# Side-chain replacements in an antibody Fv against thioredoxin-1

The target is thioredoxin-1 from Inbricusvirus inbricus: MTREEFDNAVAVGPKLMVRFTASWCGPCKVYGPVFDEVLDKHPEVNTLVIDADSNKELCASLGVRGLPTTMRFENGALYSTKVGSLTAGQLETILAG

The starting Fv has this sequence: VH: EVQLQESGAELVRPGTSVKMSCKAAGYIFIRYNLGWVKQRPGHGLEWIGDINLLIGSVNYNEKFKGKATLTADTSSSTAYMQLSSLTSEDSALYYCARAVRHSPGIYAYWGQGTLVTVSA VL: DIVMTQSPASLSASVGETVTITCRASENIYTDLTWYQQKQGKSPQLLVYNADTLAEGVPSRFSGSGSGTQFSLKINSLQPEDFGSYYCQHYSEYPYTFGTGTKLEIK

Structure prediction before any mutation:
């Protein structure tokens, strides 16, 4: 995914949640289902999953250094970034802020 | 209530093309990747490719580049696969499948399959 | 492409028996592996993802294990509804590939 393609995805809707992951990331495996469970309750929020190994340049340009990383974009702008596996409550807090 | 309804069986001649559909219901179409899978007796399951509906990008198994074309109409929540230059090797059951949100490769929901029979 | 090889190709067993089927990847896929069940005339159904996580609604008599290149699906105390075909699939990188399949038949 190019940076241009990513920026286009950010522009699609008013709110986008992006999750950065990798095949080798153990905590990412536990986090994925939690992310799905929470986001299924928020039909207005778009989501995007980015594999860090296949998107090293994109990750560098976005400042992604650890996995998992969750980013919320709102109206085309980065609103928040959280590193690490989040609980359902932490995800709801990010969605509400 | 997630549903993937695929189009009906096709009986077609070699050298022609066929276009099948996969209509999604019960969820927000652009939020999930859709994959396409071929099943032939004696050959198991083969991954054809997938489409990311949020960004419109398609990934093909190299084996199916030039054979399969994946498209979608987001206004009707319908994905399409066209197969070109049909041969007897293309006679198969074709599934669409929806990925979970956290991984594009985990297919939690499957259509019922479209049977394509290529016969002279 | 990562080649997924299942063993055995077919297996006969009785209701109440415990069976194990295996899946080998030609390259490291970490834990990026699903198991699907396909009953005769039906679509595949997701049983296991991430190598060892049961999909929602799947009975606890199913269990997945493994990492790297060696994976197993174990079915304890077979029930009549468990007979059919089983496929592993990796999703570590494109293209995704499926295993060769294991047909589980009633003895």
């Amino acid at each position: 995914m190019t940076r241009e393609e990513f920026d286009n995805a950010v522009a699609v809707g008013p709110k986008l949640m992006v999750r950065f992951t990798a095949s080798w990331c153990g905590p990412c495996k536990v986090y994925g289902p939690v992310f799905d469970e929470v986001l299924d309750k928020h039909p207005e929020v778009n989501t995007l999953v980015i594999d860090a190994d296949s998107n090293k340049e994109l990750c560098a340009s976005l400042g992604v250094r650890g996995l998992p990383t969750t980013m919320r974009f709102e109206n085309g702008a980065l609103y928040s970034t959280k590193v690490g596996s989040l609980t359902a409550g932490q995800l709801e807090t990010i969605l509400a802020g | 209530e997630v549903q993937l309804q695929e189009s009906g069986a096709e009986l077609v001649r070699p050298g022609t093309s066929v276009k099948m559909s996969c209509k999604a219901a019960g969820y927000i179409f652009i939020r999930y990747n859709l994959g396409w899978v071929k099943q032939r007796p004696g050959h198991g399951l083969e991954w054809i490719g997938d489409i990311n509906l949020l960004i419109g990008s398609v990934n093909y198994n190299e084996k199916f580049k030039g054979k399969a074309t994946l498209t979608a109409d987001t206004s009707s929540s319908t994905a399409y696969m066209q197969l070109s230059s049909l041969t007897s090797e293309d006679s198969a059951l074709y599934y669409c499948a929806r990925a979970v949100r956290h991984s594009p490769g985990i297919y939690a929901y499957w259509g019922q399959g479209t049977l394509v029979t290529v016969s002279a | 492409d990562i080649v997924m090889t299942q063993s055995p190709a077919s297996l006969s067993a009785s209701v109440g028996e415990t069976v194990t089927i295996t899946c080998r990847a030609s390259e490291n896929i970490y834990t990026d592996l699903t198991w699907y069940q396909q009953k005769q005339g039906k679509s595949p159904q997701l049983l296991v993802y991430n190598a060892d996580t049961l999909a929602e609604g799947v009975p606890s008599r199913f269990s997945g294990s493994g990492s790297g290149t060696q994976f197993s699906l174990k079915i304890n105390s077979l029930q009549p509804e468990d007979f059919g075909s089983y496929y592993c699939q990796h999703y570590s990188e494109y293209p995704y590939t499926f295993g060769t399949g294991t047909k589980l038949e009633i003895k």

The site runs from Trp24 and the helix bearing Asp36 and Asp40, across strand residues Arg19 and Thr47, to a hydrophobic patch around Val12. Binder residues are marked HC (heavy chain) or LC (light chain) and numbered sequentially along each chain; unmarked residues are the target's.

None of these antibodies has been made or assayed, and all structures and outcomes are computed. Each round modifies the parent, the best design so far.

## Round 1: HC R101K and LC D32A/N50M

HC Arg101 pairs with Asp40 and hydrogen-bonds to Thr47 and nearby backbone. LC Asp32 binds Ser23 and Lys29, while LC Asn50 grazes Lys29. Predicted affinity decreases sharply, and no reliable pose emerges. Lost polar contacts may be responsible, but the three replacements cannot be separated.

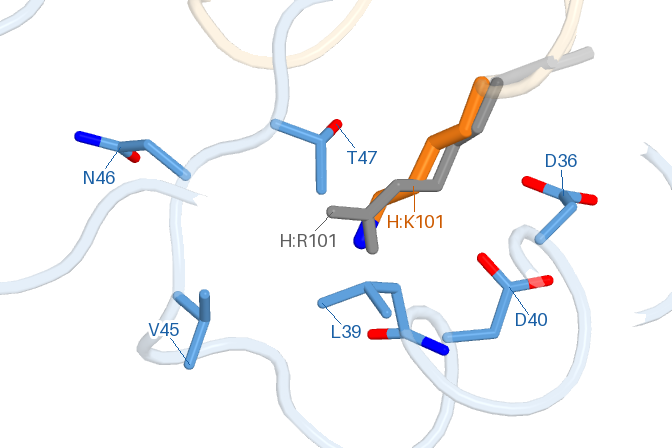
HC R101K near Asp40 and Thr47, with the old side chain gray, the new one orange and target residues blue. The close-ups each come from a single predicted structure, whose polar contacts are dashed; some don't hold up in repeat predictions, and the text doesn't count them.

## Round 2: HC A108G

HC Ala108, in CDR-H3, has no lasting target contact. The score is essentially unchanged, and the parent stays. Glycine makes no contact either, so the methyl group seems dispensable.

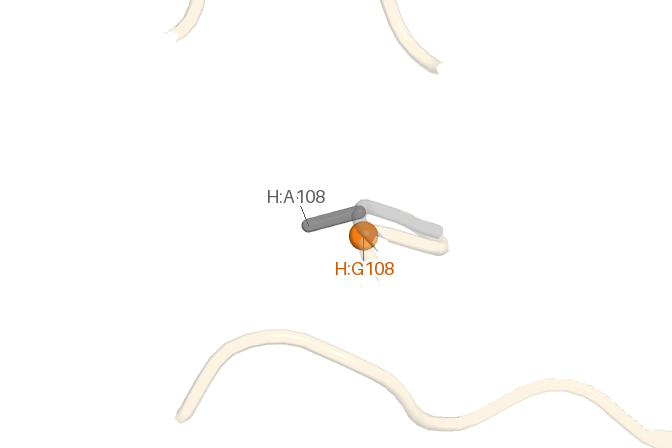
HC A108G, with no target residue close enough to draw.

## Round 3: HC L54W

HC Leu54 rests against Ala9, Val12, Asn46 and Leu48. Tryptophan is predicted to destabilize the complex severely. Its placement is uncertain; the indole may be hard to accommodate with the surrounding residues unchanged.

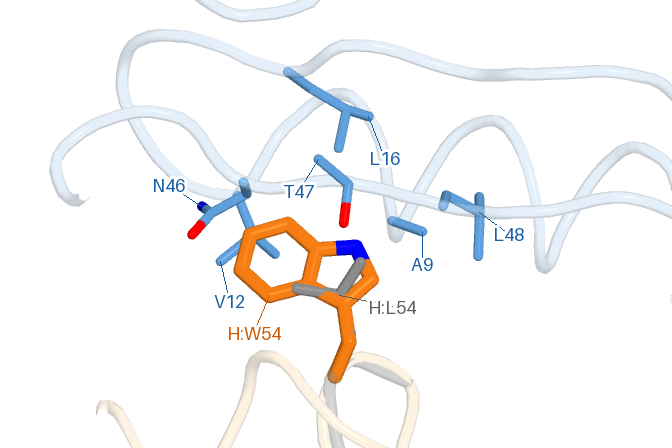
HC L54W beside Ala9, Val12 and Leu48.

## Round 4: LC Y30L

LC Tyr30 lies against Ser23 and Trp24. The leucine variant is far inferior by the score and has no dependable pose. A flat ring probably suits Trp24 better than a branched aliphatic group.

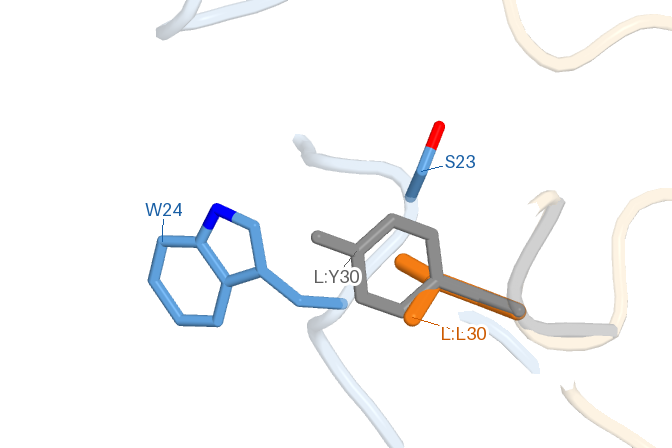
LC Y30L overlaid on the parent's pose, with Ser23 and Trp24.

## Round 5: HC V100K/R101K and LC S92D

HC Val100 skims Asp36, HC Arg101 bridges to Asp40, and LC Ser92 brushes Ser23. Predicted affinity decreases steeply. With no trustworthy structure, the cause is unresolved, although LC Asp92 could be repelled by nearby Asp53.

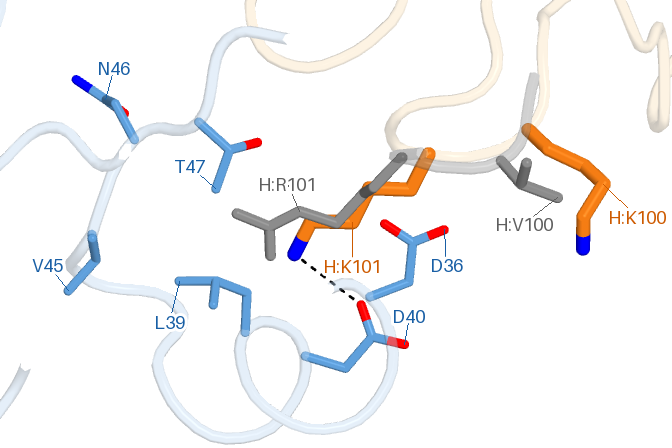
HC V100K/R101K near Asp36 and Asp40.

## Round 6: LC S92R

LC Ser92, in CDR-L3, makes only that glancing contact with Ser23. With arginine, predicted affinity increases, and the variant becomes the parent. The long side chain lies along Ser23 and forms a salt bridge with Asp53. This added charge pair likely outweighs the loss of contact between HC Leu54 and Val12.

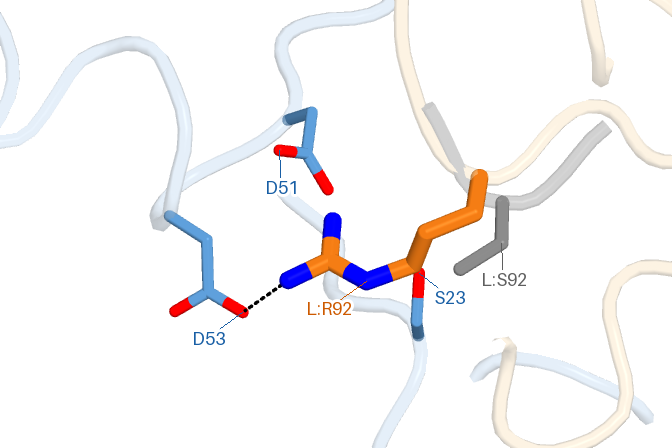
LC S92R with Ser23, Asp51 and Asp53.

## Round 7: HC L54F and LC Y30L/D32P

HC Leu54 now rests on Asn46, LC Tyr30 on Ser23 and Trp24, and LC Asp32 binds Ser23 and Lys29. The variant is far inferior by the score and cannot be placed reliably. LC Y30L was damaging alone, so this says little about the other replacements.

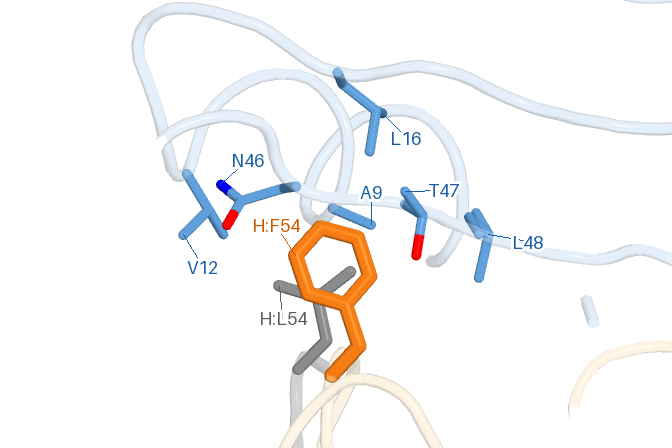
HC L54F near Val12, Leu16 and Asn46.

## Round 8: LC D32L

LC Asp32 hydrogen-bonds to Ser23 and pairs with Lys29. Leucine is predicted to destabilize the complex greatly, leaving no credible pose. Although similar in size, it can form neither bond, which suggests that the carboxylate matters.

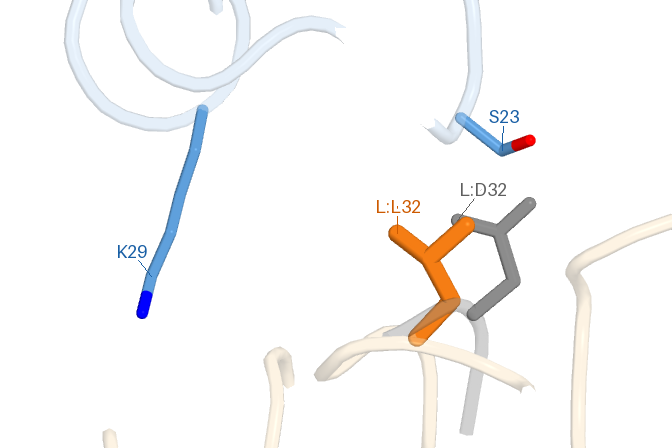
LC D32L beside Ser23 and Lys29.

## Round 9: HC L54W/S57R and LC R92T

HC Leu54 touches Asn46, HC Ser57 has no steady partner, and LC Arg92 pairs with Asp53. Predicted affinity decreases. HC Trp54 does find room here, spreading over Ala9, Val12, Gly13, Leu16 and Asn46, and HC Arg57 pairs with Glu5. LC Thr92 cannot reach Asp53, a loss that may outweigh these gains.

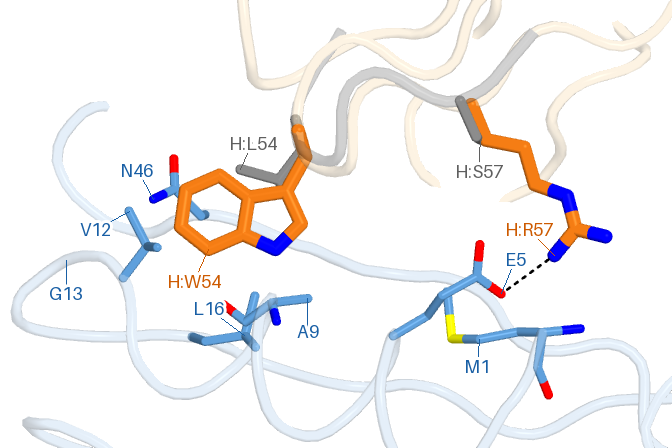
HC L54W/S57R with Glu5, Val12 and Leu16.

## Round 10: HC R101S and LC Y30F/R92N

HC Arg101 contacts Leu39, Asp40 and Thr47, LC Tyr30 meets Trp24, and LC Arg92 binds Asp53. The combination is inferior by the score. HC Ser101 hydrogen-bonds to Asp36, LC Phe30 keeps the tyrosine's packing, and LC Asn92 hydrogen-bonds to Ser23. Both arginines' salt bridges disappear, and the missing Asp53 pair is again a plausible cause.

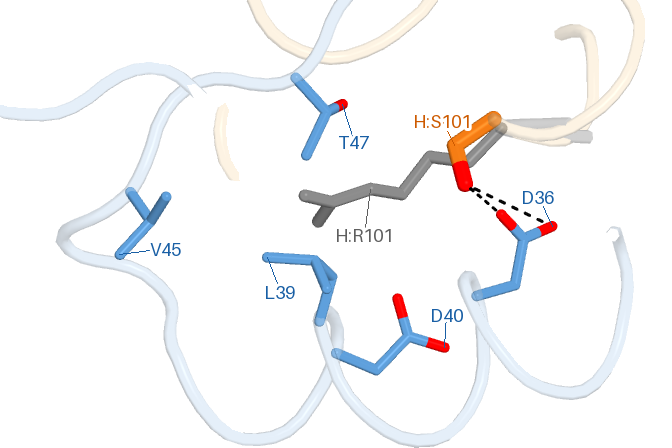
HC R101S near Asp36, Asp40 and Thr47.

## Round 11: HC R101H

HC Arg101 lies across Leu39 and Thr47, bonding to Thr47 and Asp40. Histidine leaves predicted affinity about level, and the parent is retained. It keeps the Thr47 hydrogen bond and leans on Asp36, while HC Arg31 shifts from Pro43 to the Leu39 backbone. The salt bridge from this position appears expendable.

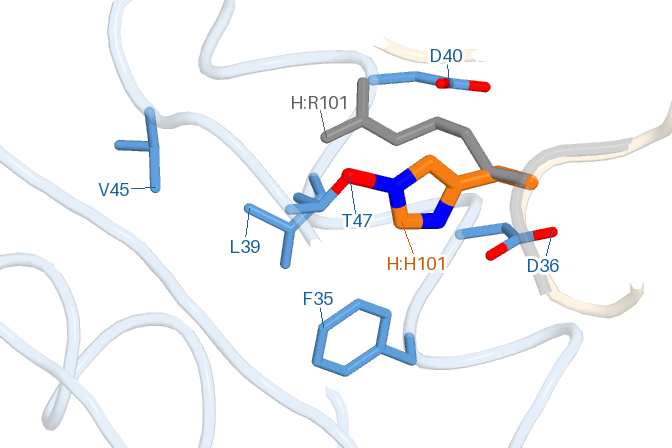
HC R101H with Asp36, Asp40 and Thr47.

## Round 12: HC R101G

Glycine removes the HC Arg101 side chain that contacts Leu39, Asp40 and Thr47. The replacement is predicted to stabilize the complex and is carried forward. The HC Gly101 backbone hydrogen-bonds to Asp36. HC Arg31 leaves Pro43, bonds to the Leu39 and His42 backbone, and settles against Thr47. The two arginines may have been competing for one site.

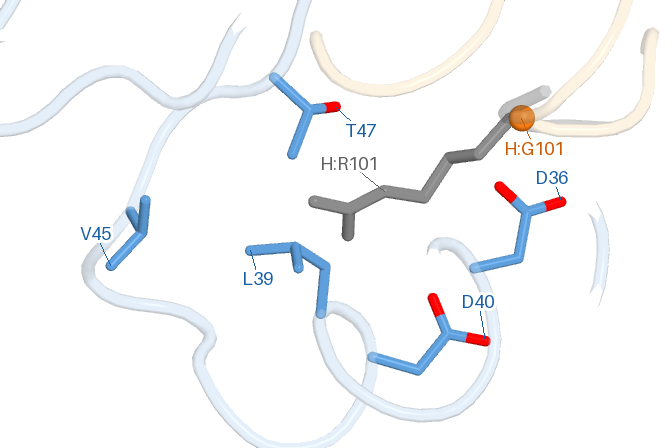
HC R101G near Asp36, Leu39 and Thr47.

## Round 13: HC G101F/H102R and LC N50D

HC Gly101 bonds to Asp36. HC His102 makes backbone hydrogen bonds to Arg19 and Asp36 and covers Gly32 and Pro33, while LC Asn50 grazes Lys29. Predicted affinity decreases markedly. HC Phe101 contacts Asp36 and Thr47, but HC Arg102 retains only Pro33, and LC Asp50 gains nothing. HC Arg31 loses Thr47 and LC Asp32 its salt bridge, suggesting widespread disruption of polar contacts.

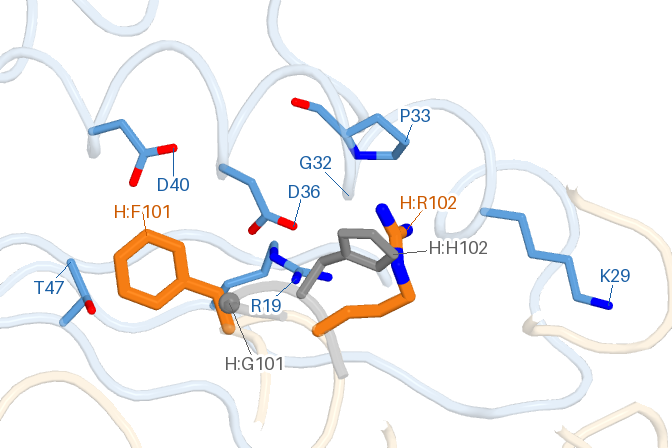
HC G101F/H102R with Arg19, Pro33, Asp36 and Thr47.

## Round 14: HC R31N

HC Arg31 pairs with Asp40, lies against Thr47, and bonds to the backbone of Leu39, His42 and Val45. The asparagine variant is far inferior by the score, with no well-defined pose. A short, neutral amide probably cannot span this set of acceptors.

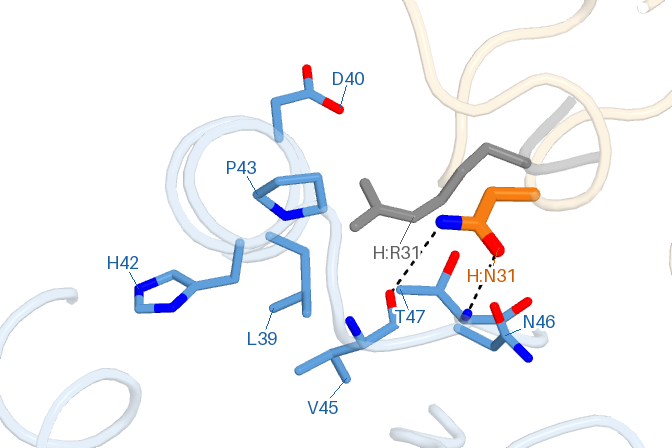
HC R31N with Leu39, Asp40, His42 and Val45.

## Round 15: HC I30V

HC Ile30 only brushes Asn46. Predicted affinity hardly moves, so the parent stands. Valine makes the same marginal contact, consistent with a peripheral position.

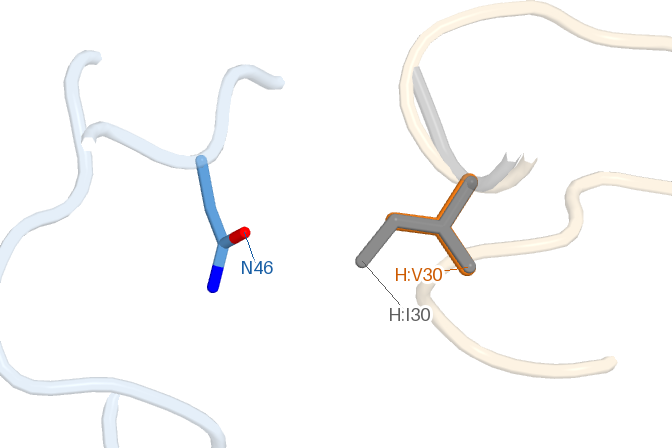
HC I30V beside Asn46.

## Round 16: HC G101H/H102Y and LC Y30W

HC Gly101 bonds to Asp36, HC His102 engages Arg19 and Gly32, Pro33 and Asp36, and LC Tyr30 meets Ser23 and Trp24. Together the replacements are predicted to destabilize the complex strongly. Yet HC Tyr102 and LC Trp30 preserve those contacts, and HC His101 adds hydrogen bonds to Thr47 and the Leu48 backbone. The contacts do not explain the result.

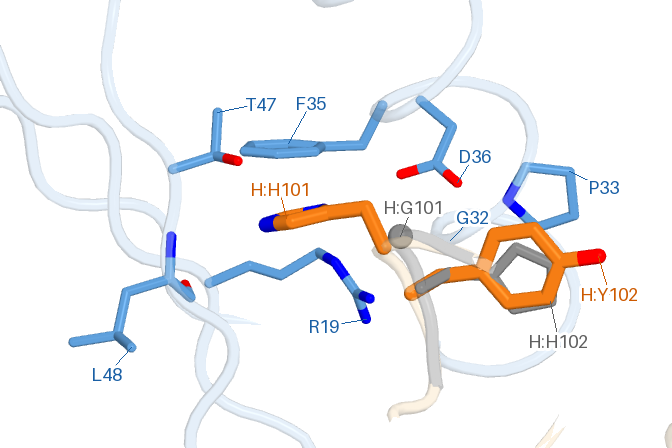
HC G101H/H102Y with Arg19, Asp36 and Thr47.

## Round 17: HC L54F/S103E and LC A55E

In this parent HC Leu54 touches Ala9, Val12, Asn46 and Leu48, HC Ser103 skims Arg19, and LC Ala55 has no steady contact. The variant is superior by the score and becomes the parent. HC Phe54 covers Val12, Leu16 and Asn46, and neighboring HC Ile55 moves from Ala9 to Met1. HC Glu103 pairs with Arg19 and rests on Val49, while LC Glu55 finds no partner. The salt bridge and aromatic packing may both help, but neither is tested alone.

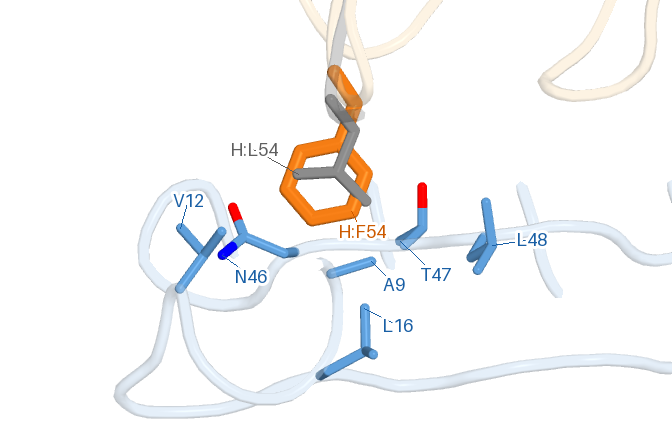
HC L54F with Val12, Leu16 and Asn46.

## Round 18: HC G101P

HC Gly101 now makes only slight contact with Asp36. With proline, predicted affinity decreases substantially. The ring sits against Asp36, but HC Arg31 loses its Asp40 salt bridge and Thr47 contact. Proline's rigidity may distort the loop and displace that arginine.

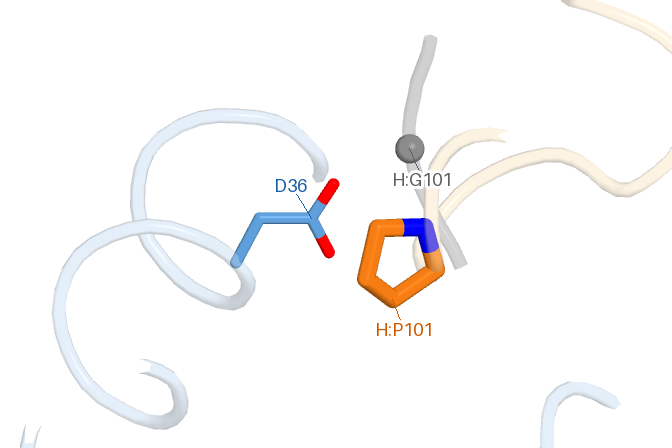
HC G101P beside Asp36.

## The resulting design

The best design comes from round 17 and carries HC L54F/R101G/S103E and LC A55E/S92R. It is far superior to the start by the score, and its interface is predicted with confidence.

Its sequence is: VH: EVQLQESGAELVRPGTSVKMSCKAAGYIFIRYNLGWVKQRPGHGLEWIGDINLFIGSVNYNEKFKGKATLTADTSSSTAYMQLSSLTSEDSALYYCARAVGHEPGIYAYWGQGTLVTVSA VL: DIVMTQSPASLSASVGETVTITCRASENIYTDLTWYQQKQGKSPQLLVYNADTLEEGVPSRFSGSGSGTQFSLKINSLQPEDFGSYYCQHYREYPYTFGTGTKLEIK

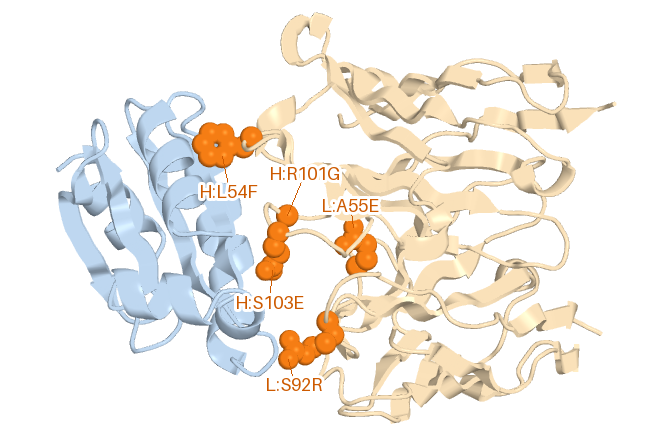
The final complex, with the target pale blue, the binder pale orange and side chains that differ from the start as orange spheres.

## What the target asks of a binder

The predictions favor complementary charges across the site: HC Arg31 for Asp40 and the adjacent backbone, LC Asp32 for Lys29 and Ser23, and LC Arg92 for Asp53. HC Glu103 opposite Arg19 fits this pattern, though its evidence comes from a combined replacement.

They also favor an aromatic ring at LC 30 against Trp24 and a hydrophobic side chain, leucine or phenylalanine, at HC 54 near Val12. In CDR-H3, the preferred arrangement is glycine at HC 101, apparently leaving room for HC Arg31, followed by HC His102, which hydrogen-bonds to Asp36 and Asp40 in the final model.

The computed results argue against neutral substitutes at HC 31, LC 32 or LC 92, leucine at LC 30, proline at HC 101, and tryptophan alone at HC 54. Trimming HC 30 or HC 108 makes little difference, and extra contacts do not by themselves ensure higher predicted affinity.